The target is a carrier domain-containing protein from Actinomycetes, and the binder is a nanobody.

Target sequence: MSSDVTHTPVGAVTGGIAGEVTLADVLDVVGTILGIEDRVGTFDAATPLFGTLPELDSLAVLELLTALEDRFGITVEDDEVTGGLLETAGTLHEFVRARTR

Starting nanobody, numbered sequentially along the chain: QVQLVESGGGLVQAGGSLRLSCAASGFTFSLLYTAWFRRAPGKEREFVAAINYSGSSTYYTDSVKGRFTISRDHAKNTVSLQMNSLRPEDTAVYYCARELLLFGGFLEEEVVYWGQGTRVTVSA

Predicted starting complex, target first:
């Protein structure tokens, strides 16, 4: 345990919400489903997904959403697959998080 | 993995009726809509009608509203398109498709699975 104030971590220490789904948790699934595990580590919330990633075609979207349901225990209804939920990694993360809260 | 087989096409006089059927085999994804598209001679393929997995939501292009009815039978894993008051303009090859509803519309580029098509000819 460091008691030296010169080693105080930079940035706010948040306790986080226990069990809250993180962007990294969602990106792990994206990487696995699309076979791009070596690339998702460079993604952030603004990273475009659908329309930009050639690996994410319509079949891959179906597989990804099914995998997210299984991994995070959520149910995605067909009328919820609308708008820009797959526009960026961030929009996908918020979609998953909103359904696990 | 999924195969879609359309049936029920044929030749009919204007004002007549036909019932198209789309039988699906293989795994059924609850996130997919079943849609009918059609391609008239010399034209682009266009959206006609769609129904969601549960059957609770149906969609129609304006030119067929009130004349066409889409329905589904989960026990037979089929979707049907009842086409009434047919017009020569309805002459086309009709395609069954399974599709995600992304970006607010039924678009060819969002189709995951296509059937082979069934021909409908409406004579004057």

The site on the target combines a mostly hydrophobic helical face (S58, L59, V61, L62, L65) with a stretch from V76 to L86 that includes the acidic E77, D78 and D79. A loop adds F50. At the start, the nanobody's CDR1 lies against target L62 and D78, CDR2 also meets D78, and CDR3 covers the surface around target F50, S58 and V81.

All structures and binding outcomes here come from computation rather than experiment. Each design is compared with its parent, the best design so far.

## Design 1: L31N and E110N

Changing L31N and E110N together gives a predicted loss. In the parent, binder L31 rests against target L62, L65 and V76, while binder E110 only grazes target F50 and S58. The variant cannot be placed reliably. A polar amide probably suits that hydrophobic patch poorly, though the two changes are not separated.

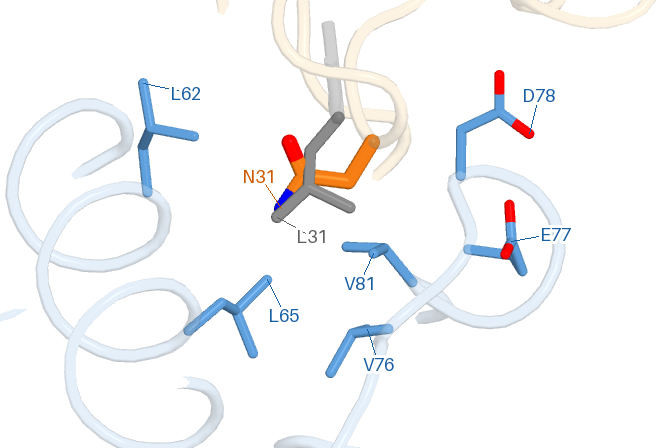
L31N, with the old side chain in gray, the new one in orange, and target L62, L65, V76, E77, D78 and V81 in blue. Throughout, dashed lines are the polar contacts of just the one model drawn; only those that persist from model to model count as bonds in the text.

## Design 2: L32V and F103A

The design carrying L32V and F103A ranks lower. Binder L32 had touched target L62, and binder F103 had met target F50 and G83. With both shortened, the model finds no dependable binding mode, plausibly because too much nonpolar surface is gone.

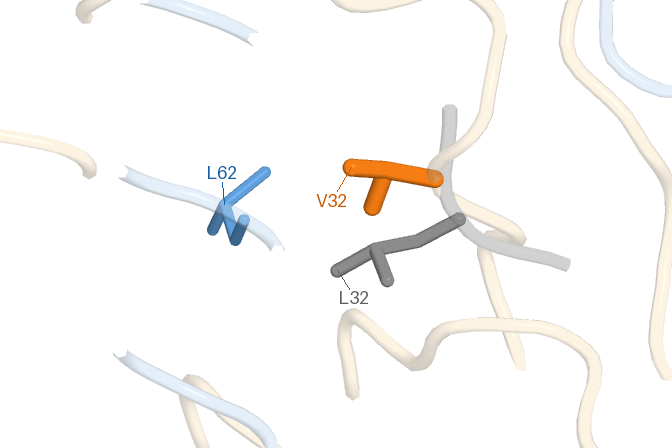
L32V beside target L62.

## Design 3: L101N and L102I

With L101N and L102I, the nanobody is predicted to bind more tightly. Binder position 101 makes only glancing contact before and after. At 102, leucine had reached target F50 and V81, and isoleucine adds V61, T82 and L86. Its branch near the backbone may fit this hydrophobic surface better, although either change could contribute. The hydrogen bond from binder N52 to target D78 is lost. Both changes carry forward.

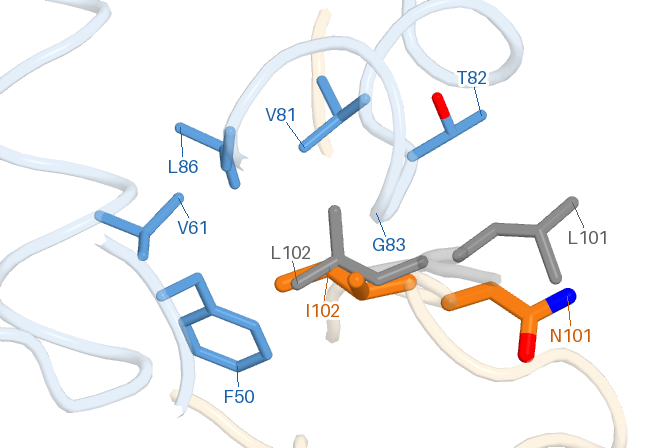
L102I and L101N with target F50, V61, V81, T82, G83 and L86.

## Design 4: Y113W

Y113W is predicted to stabilize the complex. Tyrosine had contacted target L62, and the larger indole spans both L59 and L62, presumably covering more of the helix's nonpolar face. Other contacts shift too: binder N52 regains its hydrogen bond to target D78, while binder Y53 loses its own. This design becomes the parent.

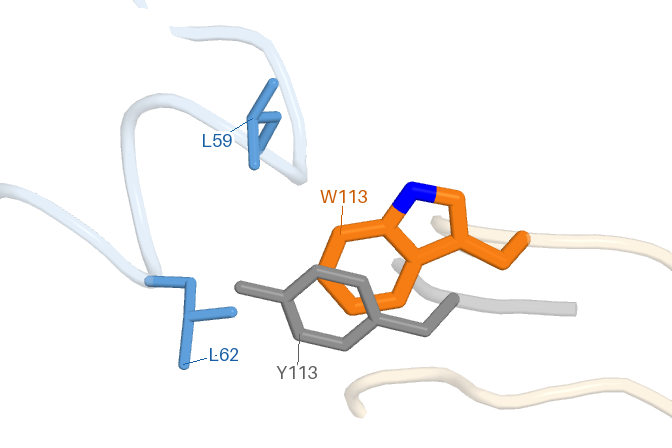
Y113W with target L59 and L62.

## Design 5: F29I and E110H

Pairing F29I with E110H lowers the ranking. Binder residue 29 still touches target L62, and residue 110 keeps both its contact with target F50 and its backbone hydrogen bond to target S58. Such similar contacts do not explain the result.

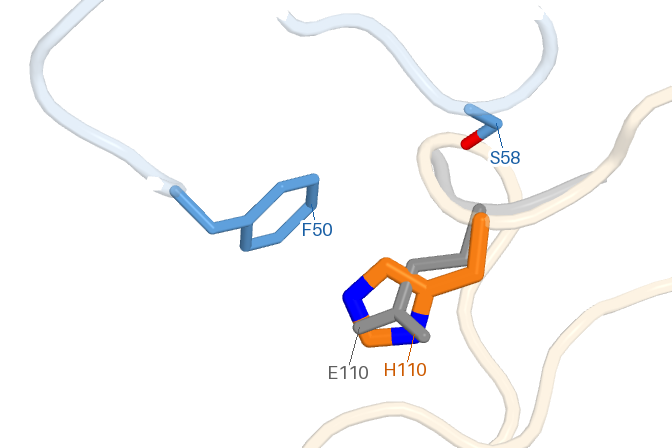
E110H near target F50 and S58.

## Design 6: I102L

I102L, a return to the starting residue, brings a large predicted loss. In this parent, isoleucine contacts target F50, V61 and L86. Leucine keeps F50 but trades the others for target V81, T82 and a backbone hydrogen bond with G83. Binder N101 also loses its backbone hydrogen bond to target T82. Since the side chains are isomers, shape is the likely cause.

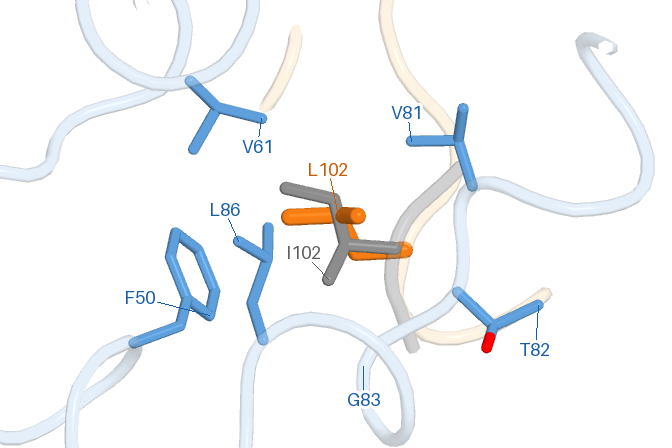
I102L among target F50, V61, V81, T82, G83 and L86.

## Design 7: I102F

The I102F variant ranks far lower. Phenylalanine keeps the isoleucine's partners and adds target V81, T82 and G83, so a longer list of contacts is no guarantee of a better design. As with leucine, binder L100 leaves target L62, and binder N101 loses its bond to target T82. The ring may fit only by displacing the loop around it.

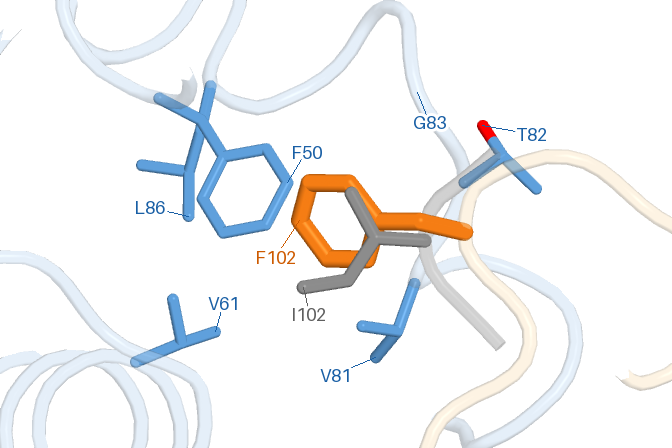
I102F among target F50, V61, V81, T82, G83 and L86.

## Design 8: Y53N and V112N

Together, Y53N and V112N are predicted to destabilize the complex severely. Binder Y53 had only brushed target D78, whereas binder V112 had sat against target S58 and L59. No trustworthy arrangement emerges for the variant. Putting an amide beside that leucine may be costly, but losing the tyrosine could matter too.

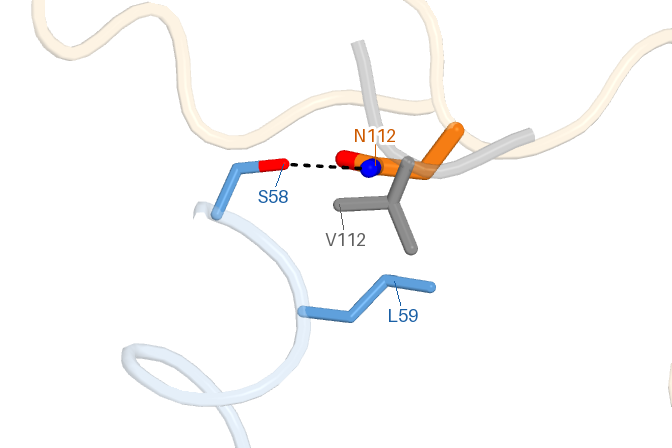
V112N beside target S58 and L59.

## Design 9: F29Y

F29Y leaves the ranking about where it was. Either ring lies against target L62, and the added hydroxyl finds no evident partner. The parent keeps phenylalanine.

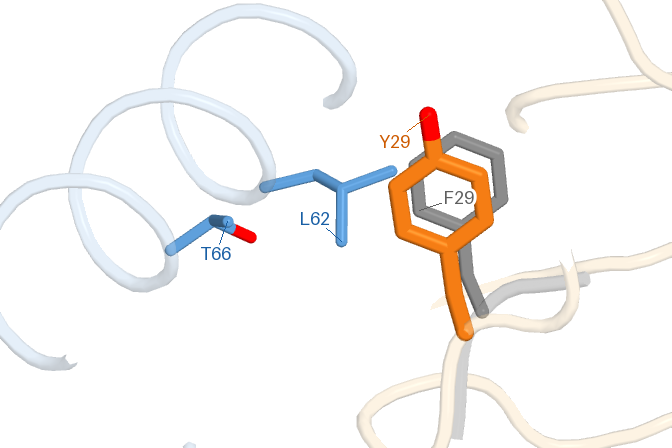
F29Y near target L62 and T66.

## Design 10: S30K

S30K makes essentially no difference to predicted binding. Serine had scarcely reached target D78, while lysine forms a salt bridge with target E69 and a hydrogen bond to the backbone of target V76. The cost of desolvating these groups, or the lost bond between binder N101 and target T82, may cancel the benefit. The change is not kept.

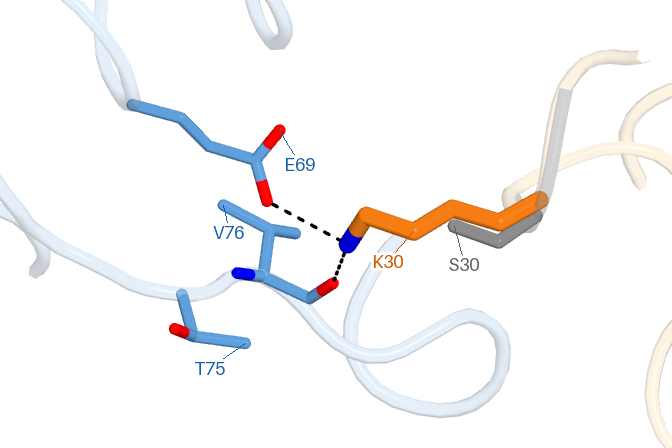
S30K with target E69, T75 and V76.

## Design 11: Y33I

With Y33I, the nanobody is predicted to bind much more weakly. Isoleucine still touches target D78, but binder N52 loses its hydrogen bond to that aspartate, and binder I102 parts from target L86. A branched aliphatic group seems a poor substitute for a flat, polar-tipped ring at this acidic edge.

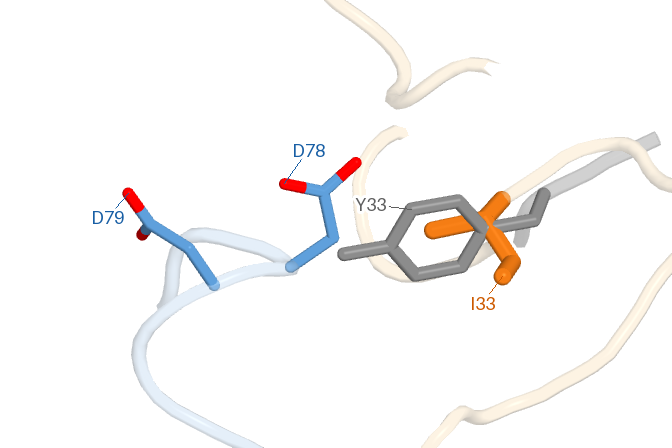
Y33I beside target D78 and D79.

## Design 12: Y53F and N101S

A large predicted loss follows Y53F and N101S. Binder Y53 had been marginal at target D78, and binder N101 had made a backbone hydrogen bond to target T82. The variant's placement is uncertain, and those modest contacts do not account for the size of the drop.

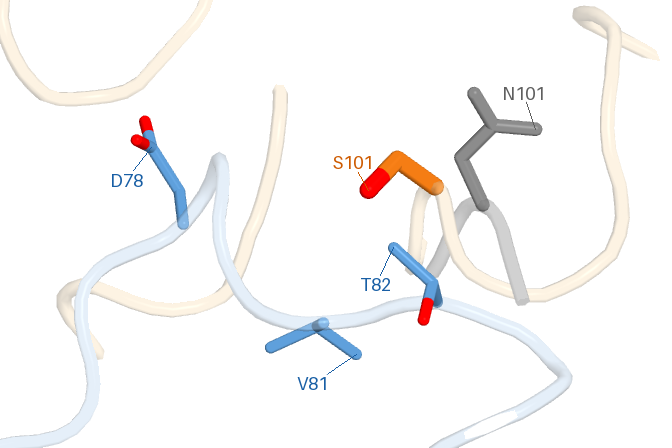
N101S with target D78, V81 and T82.

## Design 13: F29S and I102L

Combining F29S with I102L yields a design roughly level with the parent. Binder L102 again exchanges target V61 and L86 for V81, T82 and G83. Serine at 29 nearly lets go of target L62, and binder F27 moves into contact with it.

Because I102L alone ranks far lower, F29S appears to compensate in this background, perhaps by letting CDR1 settle differently. The bond from binder N101 to target T82 also survives here. Neither change carries forward.

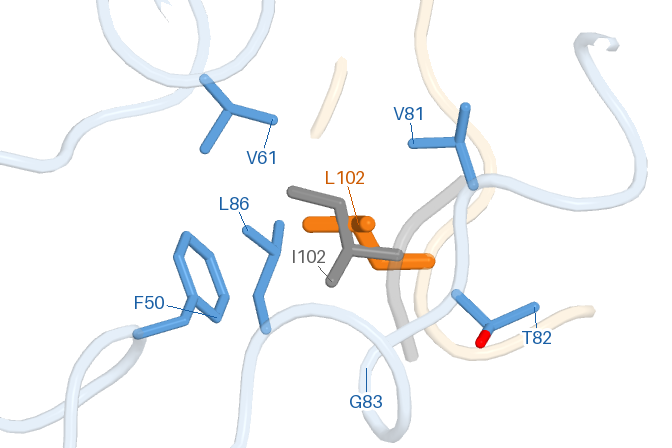
I102L with target F50, V61, V81, T82, G83 and L86.

## Design 14: Y33K

Y33K ranks lower. In place of the ring's contact with target D78, lysine makes a hydrogen bond to that residue's backbone and a salt bridge with target D79. Binder N52 switches its hydrogen bond to D79 as well. Complementary charge apparently does not make up for the tyrosine.

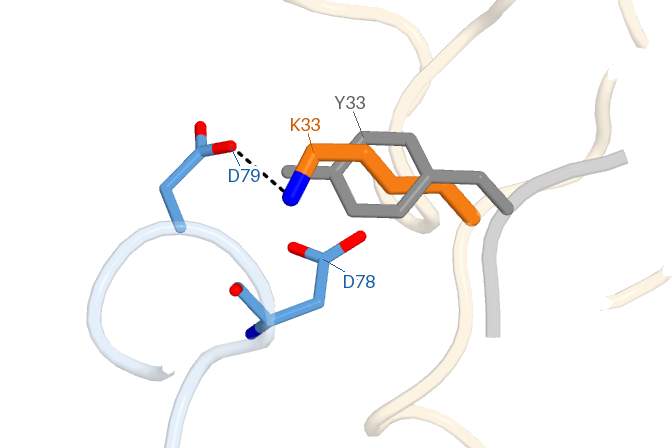
Y33K beside target D78 and D79.

## Design 15: E110D

E110D is predicted to destabilize the complex. Glutamate had contacted target F50 and made a backbone hydrogen bond to target S58. Aspartate only skims S58, whose bond passes to binder E109. The charge is unchanged, which points to side-chain length or its effect on the loop.

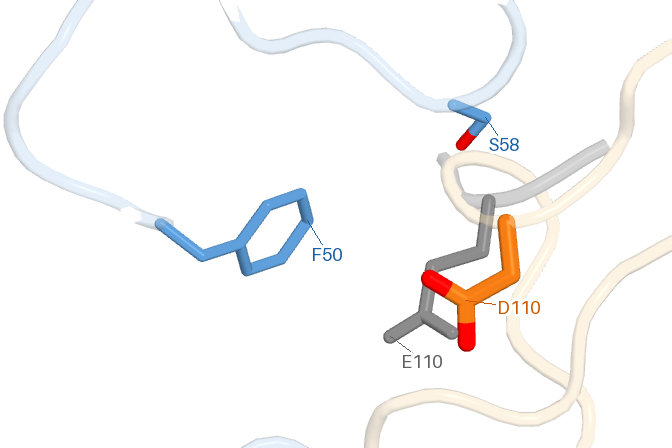
E110D near target F50 and S58.

## Design 16: F103L

F103L gives a predicted gain. Leucine meets target F50 just as phenylalanine did, and binder I102 loses touch with target L86, so the contacts offer no clear explanation. An aromatic ring seems unnecessary here. The change is kept in the new parent.

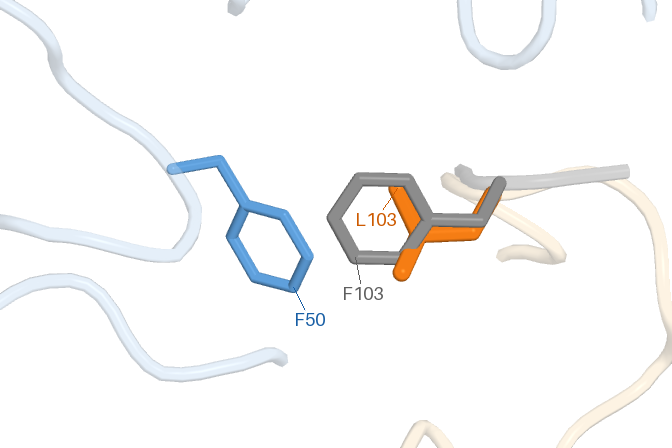
F103L beside target F50.

## Design 17: F29L and Y33K

F29L with Y33K ranks far below that parent. The changes remove the rings that lay against target L62 and D78, and the model cannot settle on a convincing complex. Y33K was already unfavorable alone. F29L may add to the cost, although the parents differ.

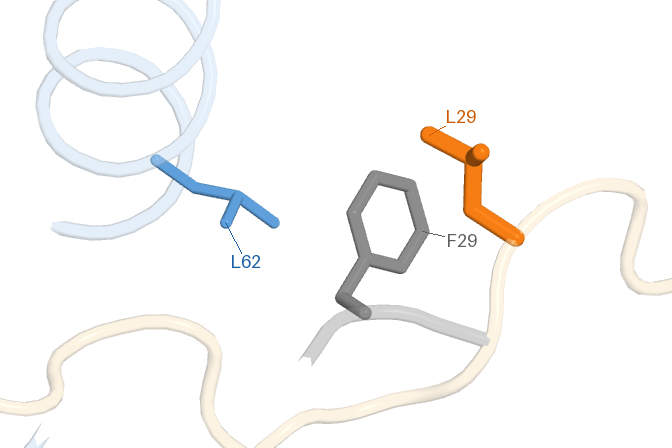
F29L near target L62, with the variant laid onto the earlier design's pose.

## Design 18: Y33F

The Y33F variant is predicted to bind more weakly. The ring still contacts target D78, and no other contact changes. Only the hydroxyl is missing, which suggests that a polar tip suits these acidic surroundings even without an identified hydrogen bond.

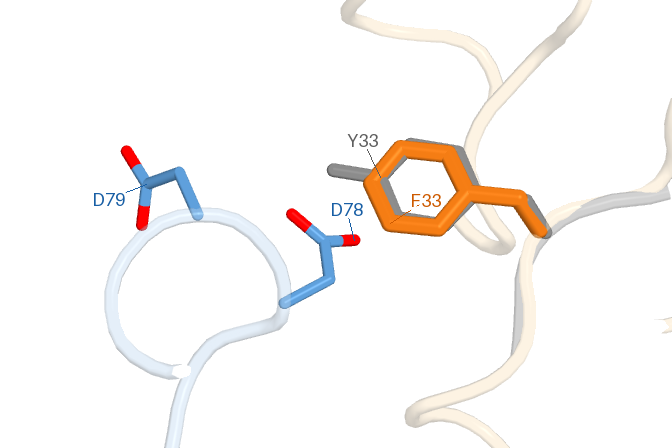
Y33F beside target D78 and D79.

## Design 19: F29V and E110A

F29V and E110A produce a large predicted loss. Valine maintains the contact with target L62, but alanine gives up the backbone hydrogen bond to target S58, which again passes to binder E109. The resemblance to E110D suggests a similar loop shift, though F29V may share responsibility.

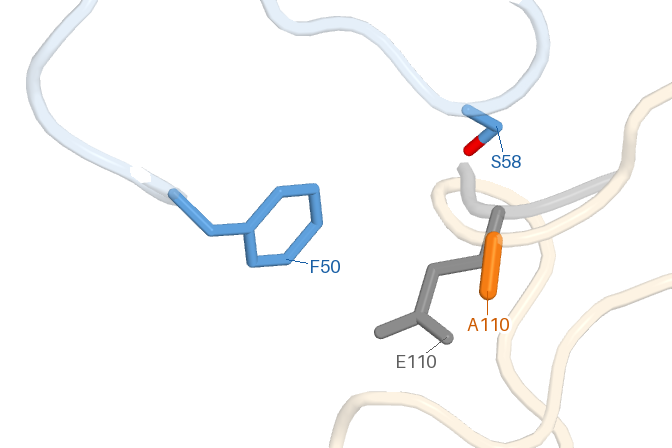
E110A near target F50 and S58.

## The best design

Design 16 is the best of the series and ranks far higher than the start. It carries L101N, L102I, F103L and Y113W.

Final sequence: QVQLVESGGGLVQAGGSLRLSCAASGFTFSLLYTAWFRRAPGKEREFVAAINYSGSSTYYTDSVKGRFTISRDHAKNTVSLQMNSLRPEDTAVYYCARELNILGGFLEEEVVWWGQGTRVTVSA

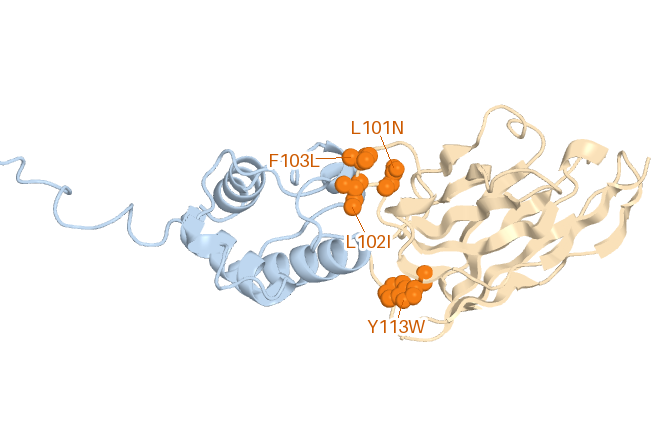
The final complex, with the target in pale blue, the binder in pale orange, and side chains that differ from the start as orange spheres.

## What this target wants

The predictions favor well-fitted hydrophobic side chains in CDR3: isoleucine at 102 against target F50 and V61, leucine at 103 against F50, and tryptophan at 113 across target L59 and L62. Binder F29, L31, L32, L100 and V112 complete the nonpolar cover of the helix. Position 29 accepts tyrosine, while support for 31, 32 and 112 comes only from paired changes, and 100 is untested.

Around that core, they favor binder Y33, hydroxyl included, beside target D78, to which binder N52 hydrogen bonds. Binder N101 and E110 supply backbone hydrogen bonds to target T82 and S58, and glutamate is preferred over aspartate at 110.

The predictions argue against replacing Y33, against leucine or phenylalanine as a lone change at 102, and more tentatively against small or polar residues at 31, 32, 103 and 112. New salt bridges from positions 30 and 33 bring no predicted gain, so fit to the hydrophobic surface appears to matter more than added charge pairs.